The target was the crossover junction endodeoxyribonuclease RuvC from Bacillota.

Target sequence: MRILGIDPGYATTGFGILEAGRGSVQLLNYGTITTPTALTFPERLVVLYDDMVQLIETVKPDAVAVEELFWGHNVTTGIGVSHGRGVILLAICKSGAPLFEYTPNQVKQAVVGYGGADKHQVMEMTRRILKMEKVARPDDAADAIAIALCHARSSTSLLAQKGYR

Starting nanobody, numbered sequentially along the chain: QVQLVESGGGLVQAGGSLRLSCAASGYTYSINAIGWFRQAPGKEREGVAAMQWFGSDTLYADSVKGRFTISRDKGKNTVYLQMDSLKPEDTATYYCAALTVGPGGREKEHWGQGTQVTVSS

Predicted structure:
């Protein structure tokens, strides 16, 4: 099962690609999608959309995991991220790929086992689980890998639930 | 694996333009970055331009900024190097190279066979 994890934004969007099998998970790729600061905000959203479409078409994921917005400490930053997230969700939905959303606490709980984990704990545990020599950089890419890993660990329970349906 | 095939090299007069192409095939989802390198006779291979495979970030050597443009088409596995205002010192074999990610996040380099660019006075 190929999982694409997305840490949404408009200036920078992180992505992580995992292959999940029976009892195993493997990192396939990761990175960021960035939009040029020289462009207007609407033009940056077009770039983001087009790059997301290319990513999804190339990866052909069985699931796309996206982090839910955590609102509460920077309204201006939150507004821009909300627009970027909307464009990302649009690209995912138009692709027909199954979409799954996770809160930051759900990601922390799935990766570390504790919803109150700090960012360093999540990044280090992600590195260990995926057998990486070093923590992924930049932080947006590391966050996206953790979101995908959250889905990989949650999909066993979700697959049992879907068998119910 | 990933395979890279360059094309578009040739002979051009100084001040002219040329467009190189690099077609990538194989497991292209594993490509993290792709770019162009060049090597003139008797010189070390040097980076010319690079871009992220997924995204729009680019990087240029100082010697080519403003003259060369790296790009790719959406939905295609082809990367271009548009070379404008060419100078005799741009004469070299140009190589396409890709950086791929594998197990454990380990990076691996893939190289094309190269294409010759000759800029005459």
């Amino acid at each position: 099962m190929r999982i694409l994890g997305i840490d949404p934004g408009y200036a920078t969007t992180g992505f992580g690609i995992l292959e999940a099998g029976r009892g195993s998970v493997q990192l396939l790729n990761y990175g960021t999608i960035t939009t040029p600061t020289a462009l207007t905000f609407p033009e940056r959203l077009v770039v983001l959309y087009d790059d997301m479409v290319q990513l999804i078409e190339t990866v052909k994921p069985d699931a796309v995991a996206v982090e839910e917005l955590f609102w509460g400490h920077n309204v201006t930053t939150g507004i821009g991220v909300s627009h970027g997230r909307g464009v990302i969700l649009l690209a995912i939905c138009k692709s027909g790929a199954p979409l799954f959303e996770y809160t930051p606490n759900q990601v922390k709980q799935a990766v570390v086992g504790y919803g109150g984990a700090d960012k360093h704990q999540v990044m280090e545990m992600t590195r260990r689980i995926l057998k990486m020599e070093k923590v992924a950089r930049p932080d947006d890419a590391a966050d996206a890998i953790a979101i995908a890993l959250c889905h990989a660990r949650s999909s066993t329970s979700l697959l049992a639930q879907k068998g119910y349906r | 694996q990933v395979q890279l095939v360059e094309s578009g090299g040739g002979l051009v007069q100084a001040g002219g333009s040329l467009r190189l192409s690099c077609a990538a095939s194989g497991y292209t989802y594993s490509i993290n970055a792709i770019g162009w390198f060049r090597q003139a006779p008797g010189k070390e291979r040097e980076g010319v331009a690079a871009m992220q495979w997924f995204g729009s970030d680019t990087l240029y050597a100082d010697s080519v900024k403003g003259r060369f443009t790296i790009s790719r088409d959406k939905g295609k596995n082809t990367v271009y190097l548009q070379m404008d205002s060419l100078k005799p010192e741009d004469t070299a074999t140009y190589y396409c190279a890709a950086l791929t990610v594998g197990p454990g996040g380990r990076e691996k380099e893939h190289w094309g066979q190269g294409t010759q660019v000759t800029v005459s006075s």

All structures and binding effects here are model predictions, and experiments might show otherwise.

## Trial 1: S30→L, D57→G and G105→N

In the starting binder, S30 (CDR1) hydrogen-bonded through its backbone to target N29, D57 (CDR2) bonded to target T34, and G105 (CDR3) grazed target L27. With all three replaced, predicted affinity increased, and this variant became the template for further edits.

L30 kept the backbone bond and added packing against target L28, while G57 made no lasting contact. N105 lay against target M132 and bonded to the backbone of E133 and K134, and binder G104 and R106 also engaged E133. Anchoring CDR3 on this target loop plausibly helped, although the edits were not separated here.

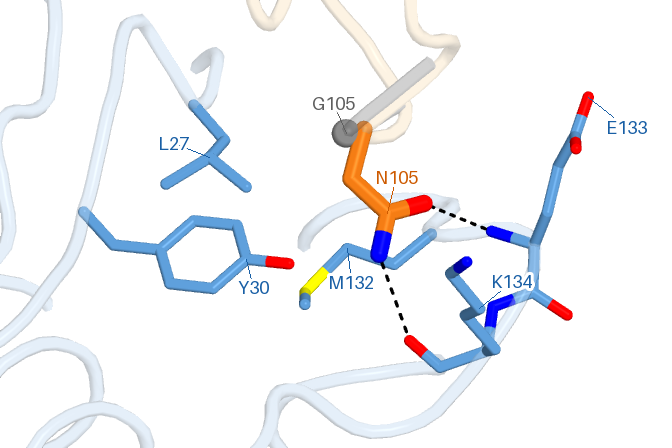
G105→N, with the old residue gray, the new orange, and target L27, Y30, M132, E133 and K134 blue. The close-ups each come from a single predicted structure, whose polar contacts are dashed; only those that persist from model to model count as bonds in the text.

## Trial 2: L30→S

This edit reverted the binder leucine resting on target L28. Predicted affinity decreased sharply. Serine preserved the backbone bond to target N29 but lost the packing, and binder Y29 lost its bond to target R2. The leucine probably both covered a hydrophobic spot and steadied its neighbor.

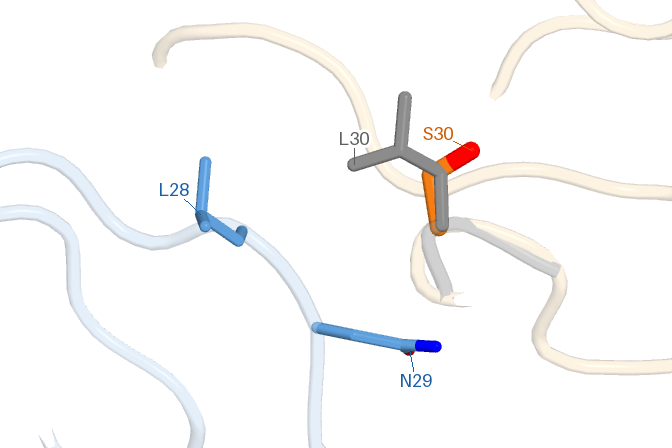
L30→S beside target L28 and N29.

## Trial 3: F54→H, N105→M and R106→Y

Binder F54 (CDR2) sat against target F15, L55 and T58, N105 held the M132–K134 loop, and R106 formed a salt bridge with E133. The variant was far inferior by the score. It could not be placed reliably on the target, so new contacts could not explain the loss.

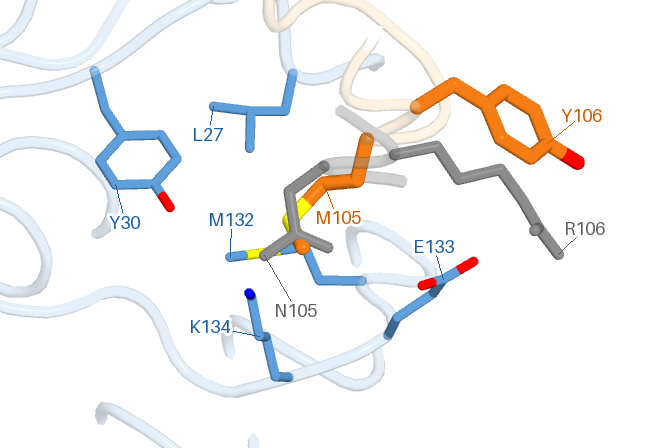
N105→M and R106→Y, overlaid on the template's pose near target M132, E133 and K134.

## Trial 4: L30→V, G55→N and N105→S

Binder L30 covered target L28, G55 (CDR2) brushed target I33 and D51, and N105 bonded to the target's loop. Predicted affinity was much lower, and the binding arrangement was uncertain. Valine and serine may have been too short for the former contacts, but no single edit could be blamed.

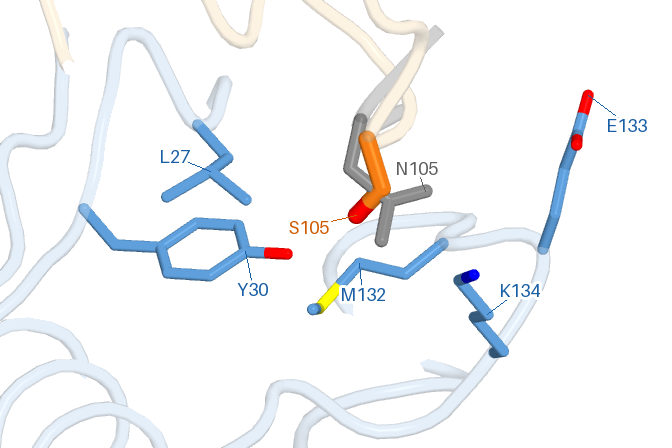
N105→S near target Y30, M132, E133 and K134.

## Trial 5: N105→R

The binder asparagine that bonded to the backbone of target E133 and K134 was replaced alone. Predicted affinity decreased greatly. Arginine found no stable partner, and bonds from binder G104, W53 and S56 to target E133, Q54 and D51, respectively, disappeared. A compact amide apparently fitted the loop where a long, charged side chain did not.

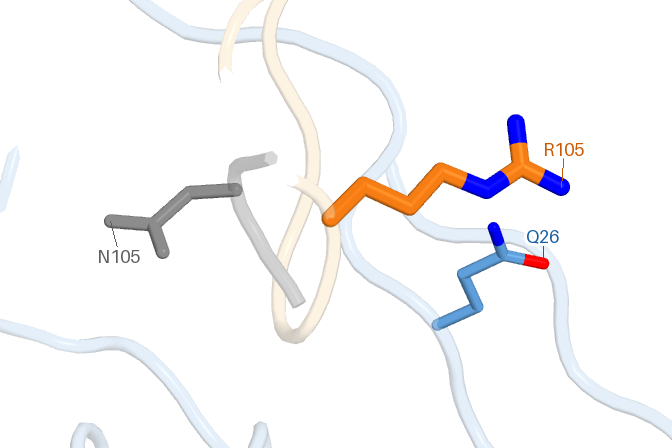
N105→R near target Q26, with the template binder overlaid on the variant's pose.

## Trial 6: Q52→K

Binder Q52 (CDR2) hydrogen-bonded to the backbone of target T32, on a strand. The lysine variant was superior by the score and became the template.

K52 retained that bond and also reached the threonine's side chain, so its flexible, amine-tipped chain seemed well suited to the site. Binder framework residue K74 switched its salt bridge from target D51 to D50, which may also have contributed, while binder S56 lost its bond to D51.

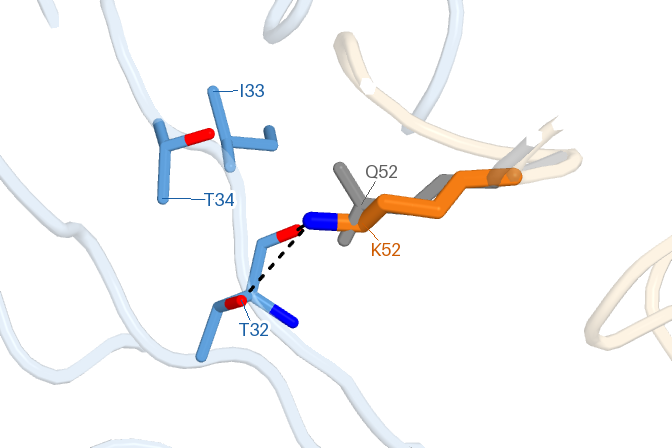
Q52→K beside target T32, I33 and T34.

## Trial 7: L30→R and F54→H

Both binder residues made nonpolar contacts, L30 with target L28 and F54 with target F15, L55 and T58. Predicted affinity was far lower, and no dependable complex emerged. More polar side chains probably suited these surfaces poorly, though their separate effects were unknown.

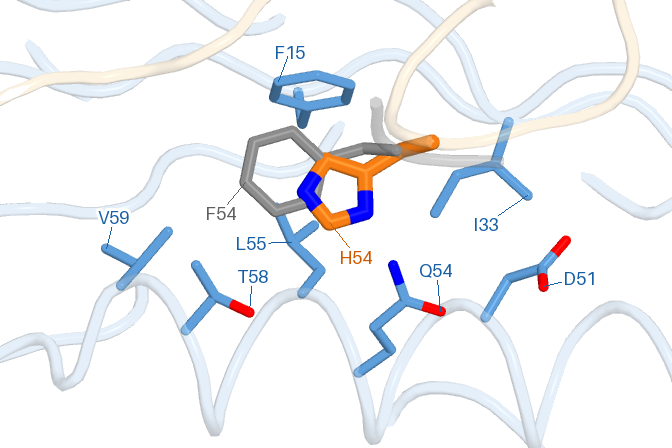
F54→H, overlaid on the template's pose near target F15, L55 and T58.

## Trial 8: F54→L, G104→R and N105→Y

Binder F54 occupied the patch around target F15, G104 shared a backbone bond with target E133, and N105 bonded to the K134 backbone. By the score, the variant was markedly inferior.

L54 retained phenylalanine's partners, but R104 had no lasting contact and Y105 only leaned on target M132. Binder L30 and K52 also lost their hydrogen bonds, while S56 gained bonds to target T32 and T34. Bulkier CDR3 residues may have displaced the binder.

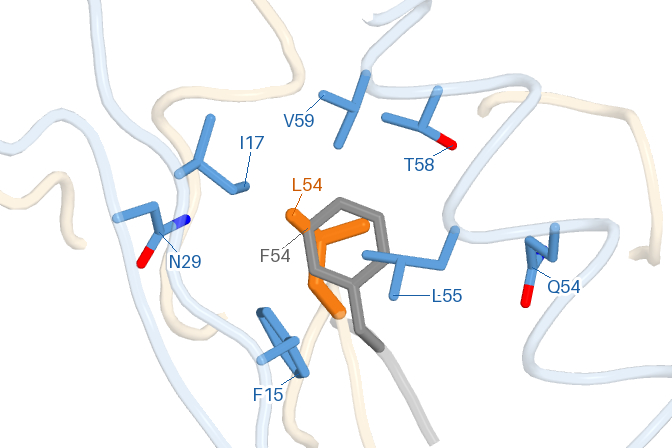
F54→L among target F15, I17, L55, T58 and V59.

## Trial 9: K52→Y, G102→F and N105→I

Binder K52 bonded to target T32, G102 (CDR3) skimmed target L27 and L28, and N105 gripped the target's loop. Predicted affinity decreased steeply. The placement was too uncertain to interpret, although isoleucine's side chain could not have reproduced asparagine's hydrogen bonding.

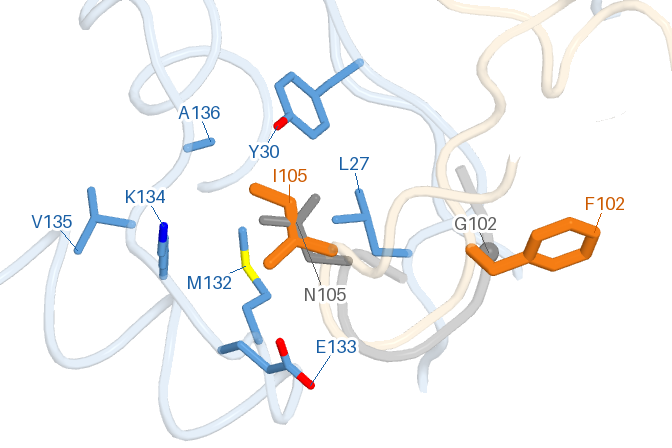
N105→I and G102→F near target L27, Y30, M132, E133 and K134.

## Trial 10: N105→E

Binder N105 rested on target M132 and bonded to the K134 backbone. With glutamate, predicted affinity was much lower. E105 made no persistent contact, and binder G104 lost its bond to target E133. Since both charges had now fared badly here, the site probably preferred a small, neutral hydrogen-bond donor.

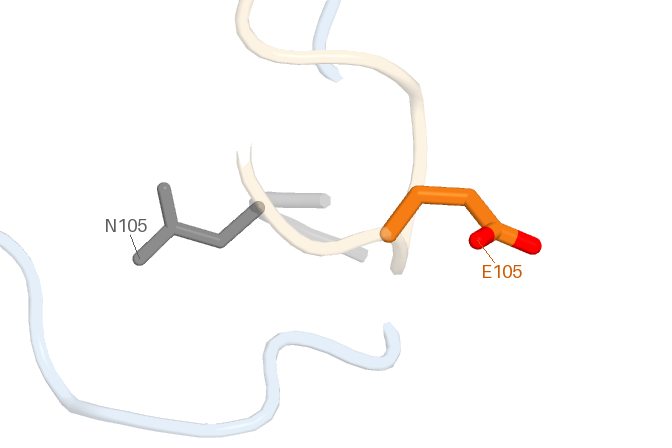
N105→E, with the template binder overlaid on the variant's pose.

## Trial 11: R106→E

Binder R106 lay against target E133 and formed a salt bridge with it. The charge reversal was inferior by the score. It brought two negative side chains together, likely replacing attraction with repulsion. The bridge from binder K74 to target D50 was also lost.

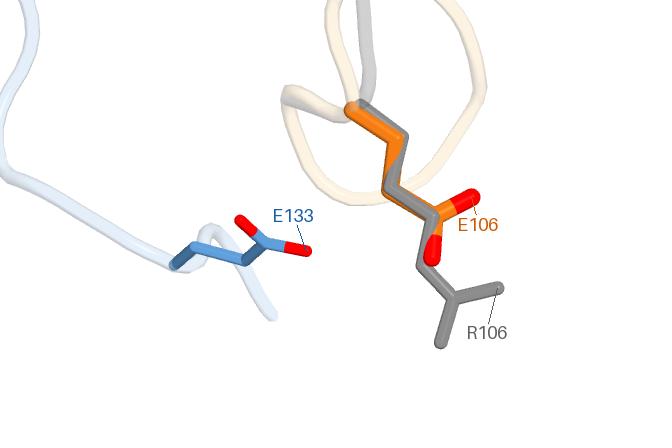
R106→E beside target E133.

## Trial 12: Y29→Q

Binder Y29 (CDR1) packed against target R2, L28, T58 and V59, and hydrogen-bonded to R2 and, through its backbone, N29. Predicted affinity decreased substantially. Glutamine kept only the R2 packing and the backbone bond, and the K74 salt bridge vanished. The broad ring seemed necessary to span the target's strands and helix, and new contacts from binder F54 and S56 did not compensate.

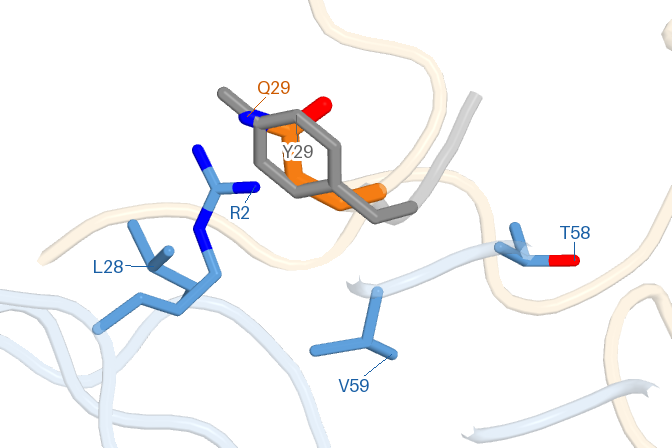
Y29→Q among target R2, L28, T58 and V59.

## Trial 13: Y29→F, S56→Y and G102→A

Binder Y29 bonded to target R2 while covering L28, T58 and V59. Binder S56 only grazed target T34, V47 and D51, as G102 did L27 and L28. Predicted affinity was lower.

F29 kept most of the packing but lost the R2 bond and L28 contact. Y56 reached target T34 and P36, and A102 made no stable contact. The missing hydroxyl at position 29 may have mattered, but that edit was not isolated.

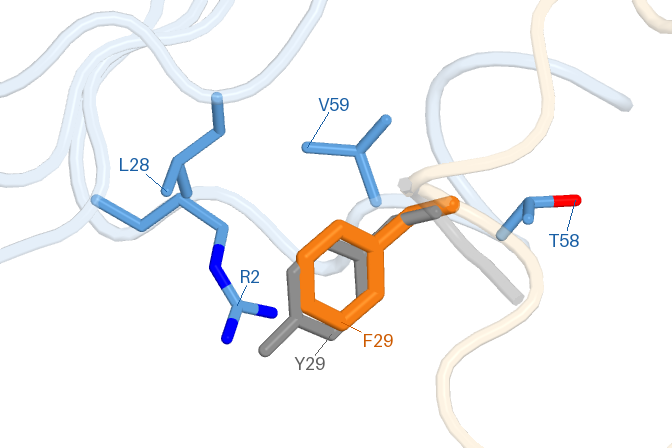
Y29→F among target R2, L28, T58 and V59.

## Trial 14: Y29→W, F54→L and G55→Y

Binder Y29 and F54 both touched target T58 from adjoining patches, while G55 lay lightly against target I33 and D51. The variant proved far inferior by the score.

W29 kept only the R2 packing and the backbone bond to target N29. L54 retained and extended its contacts, and Y55 met target F15, T32, I33 and D51, but binder K52 lost its bonds to T32. The larger rings may have added contacts at the expense of more valuable ones.

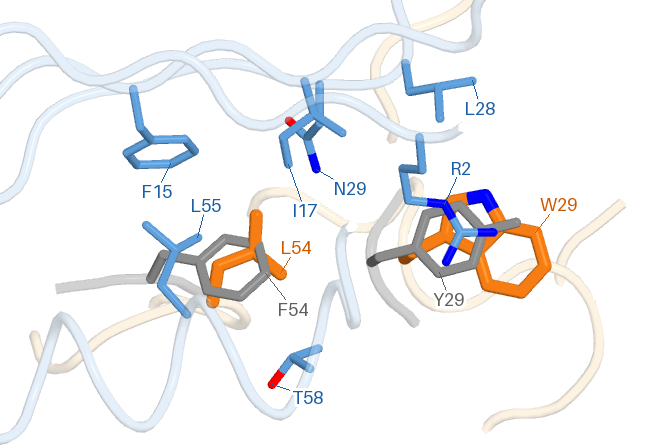
F54→L and Y29→W near target R2, F15, L28, L55 and T58.

## Trial 15: P103→G and E109→Y

In the binder's CDR3, P103 brushed target Q26 and L27, while E109 had no regular partner. Predicted affinity increased, and both edits entered the template.

G103 formed a backbone-to-backbone bond with target L27, and binder V101 regained packing against target N29. Glycine's flexibility and free backbone NH, which proline lacks, may have allowed this closer fit. Y109 stayed out of contact, although an indirect contribution could not be excluded.

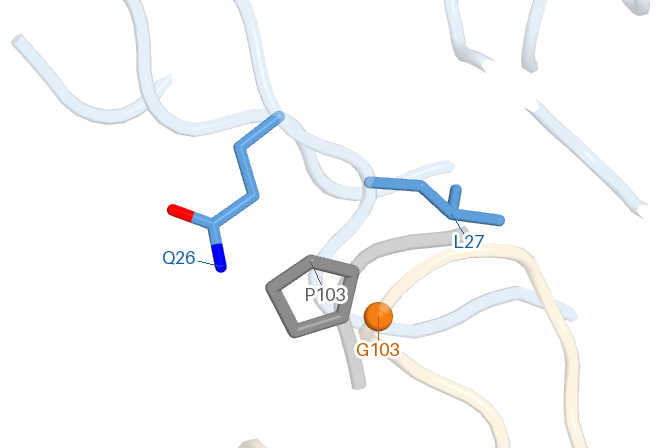
P103→G beside target Q26 and L27.

## Trial 16: K52→H, G103→K and R106→G

Binder K52 bonded to target T32, G103 to target L27, and R106 paired with target E133. Predicted affinity decreased. Neither H52 nor K103 held a contact, and G106 only grazed E133. The combined loss of these polar interactions probably explained the decline.

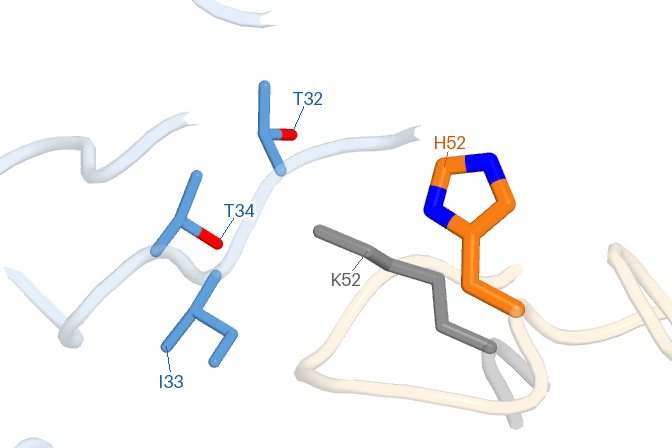
K52→H beside target T32, I33 and T34.

## The final design and the target's preferences

The best design was the template from trial 15, carrying S30→L, Q52→K, D57→G, P103→G, G105→N and E109→Y. Its interface was modelled with confidence, and its predicted affinity was far higher than the starting binder's.

Final sequence: QVQLVESGGGLVQAGGSLRLSCAASGYTYLINAIGWFRQAPGKEREGVAAMKWFGSGTLYADSVKGRFTISRDKGKNTVYLQMDSLKPEDTATYYCAALTVGGGNREKYHWGQGTQVTVSS

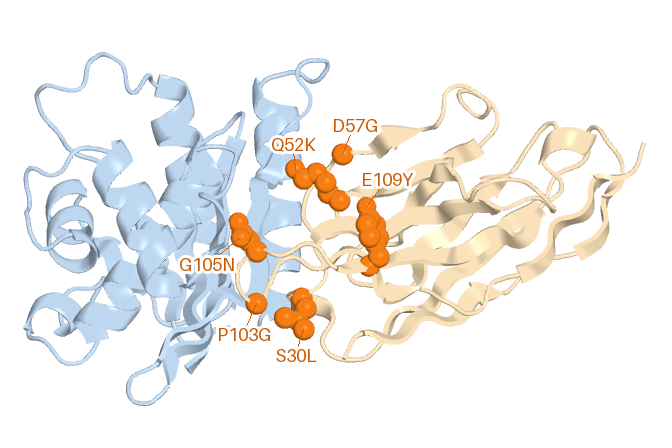
The final complex, with the target pale blue, the binder pale orange and side chains differing from the start as orange spheres.

In CDR1, the predictions favored tyrosine at binder position 29, spanning target R2, L28, T58 and V59, and leucine at 30 against target L28, alongside backbone bonds to target N29. In CDR2, they favored lysine at 52 to bond with target T32. Phenylalanine at 54 covered target F15, L55 and T58, although its replacements were only tested with other edits.

In CDR3, the favored arrangement had flexible glycines at binder positions 103 and 104 bonding to the backbone of target L27 and E133, a neutral asparagine at 105 holding the M132–K134 loop, and a positive arginine at 106 facing E133. The predictions argued against charge at 105, an acid at 106, and exchanging the ring at 29 or the leucine at 30 for a smaller polar side chain. Variants that put bulky residues in place of interface glycines also fared poorly, though always alongside other edits.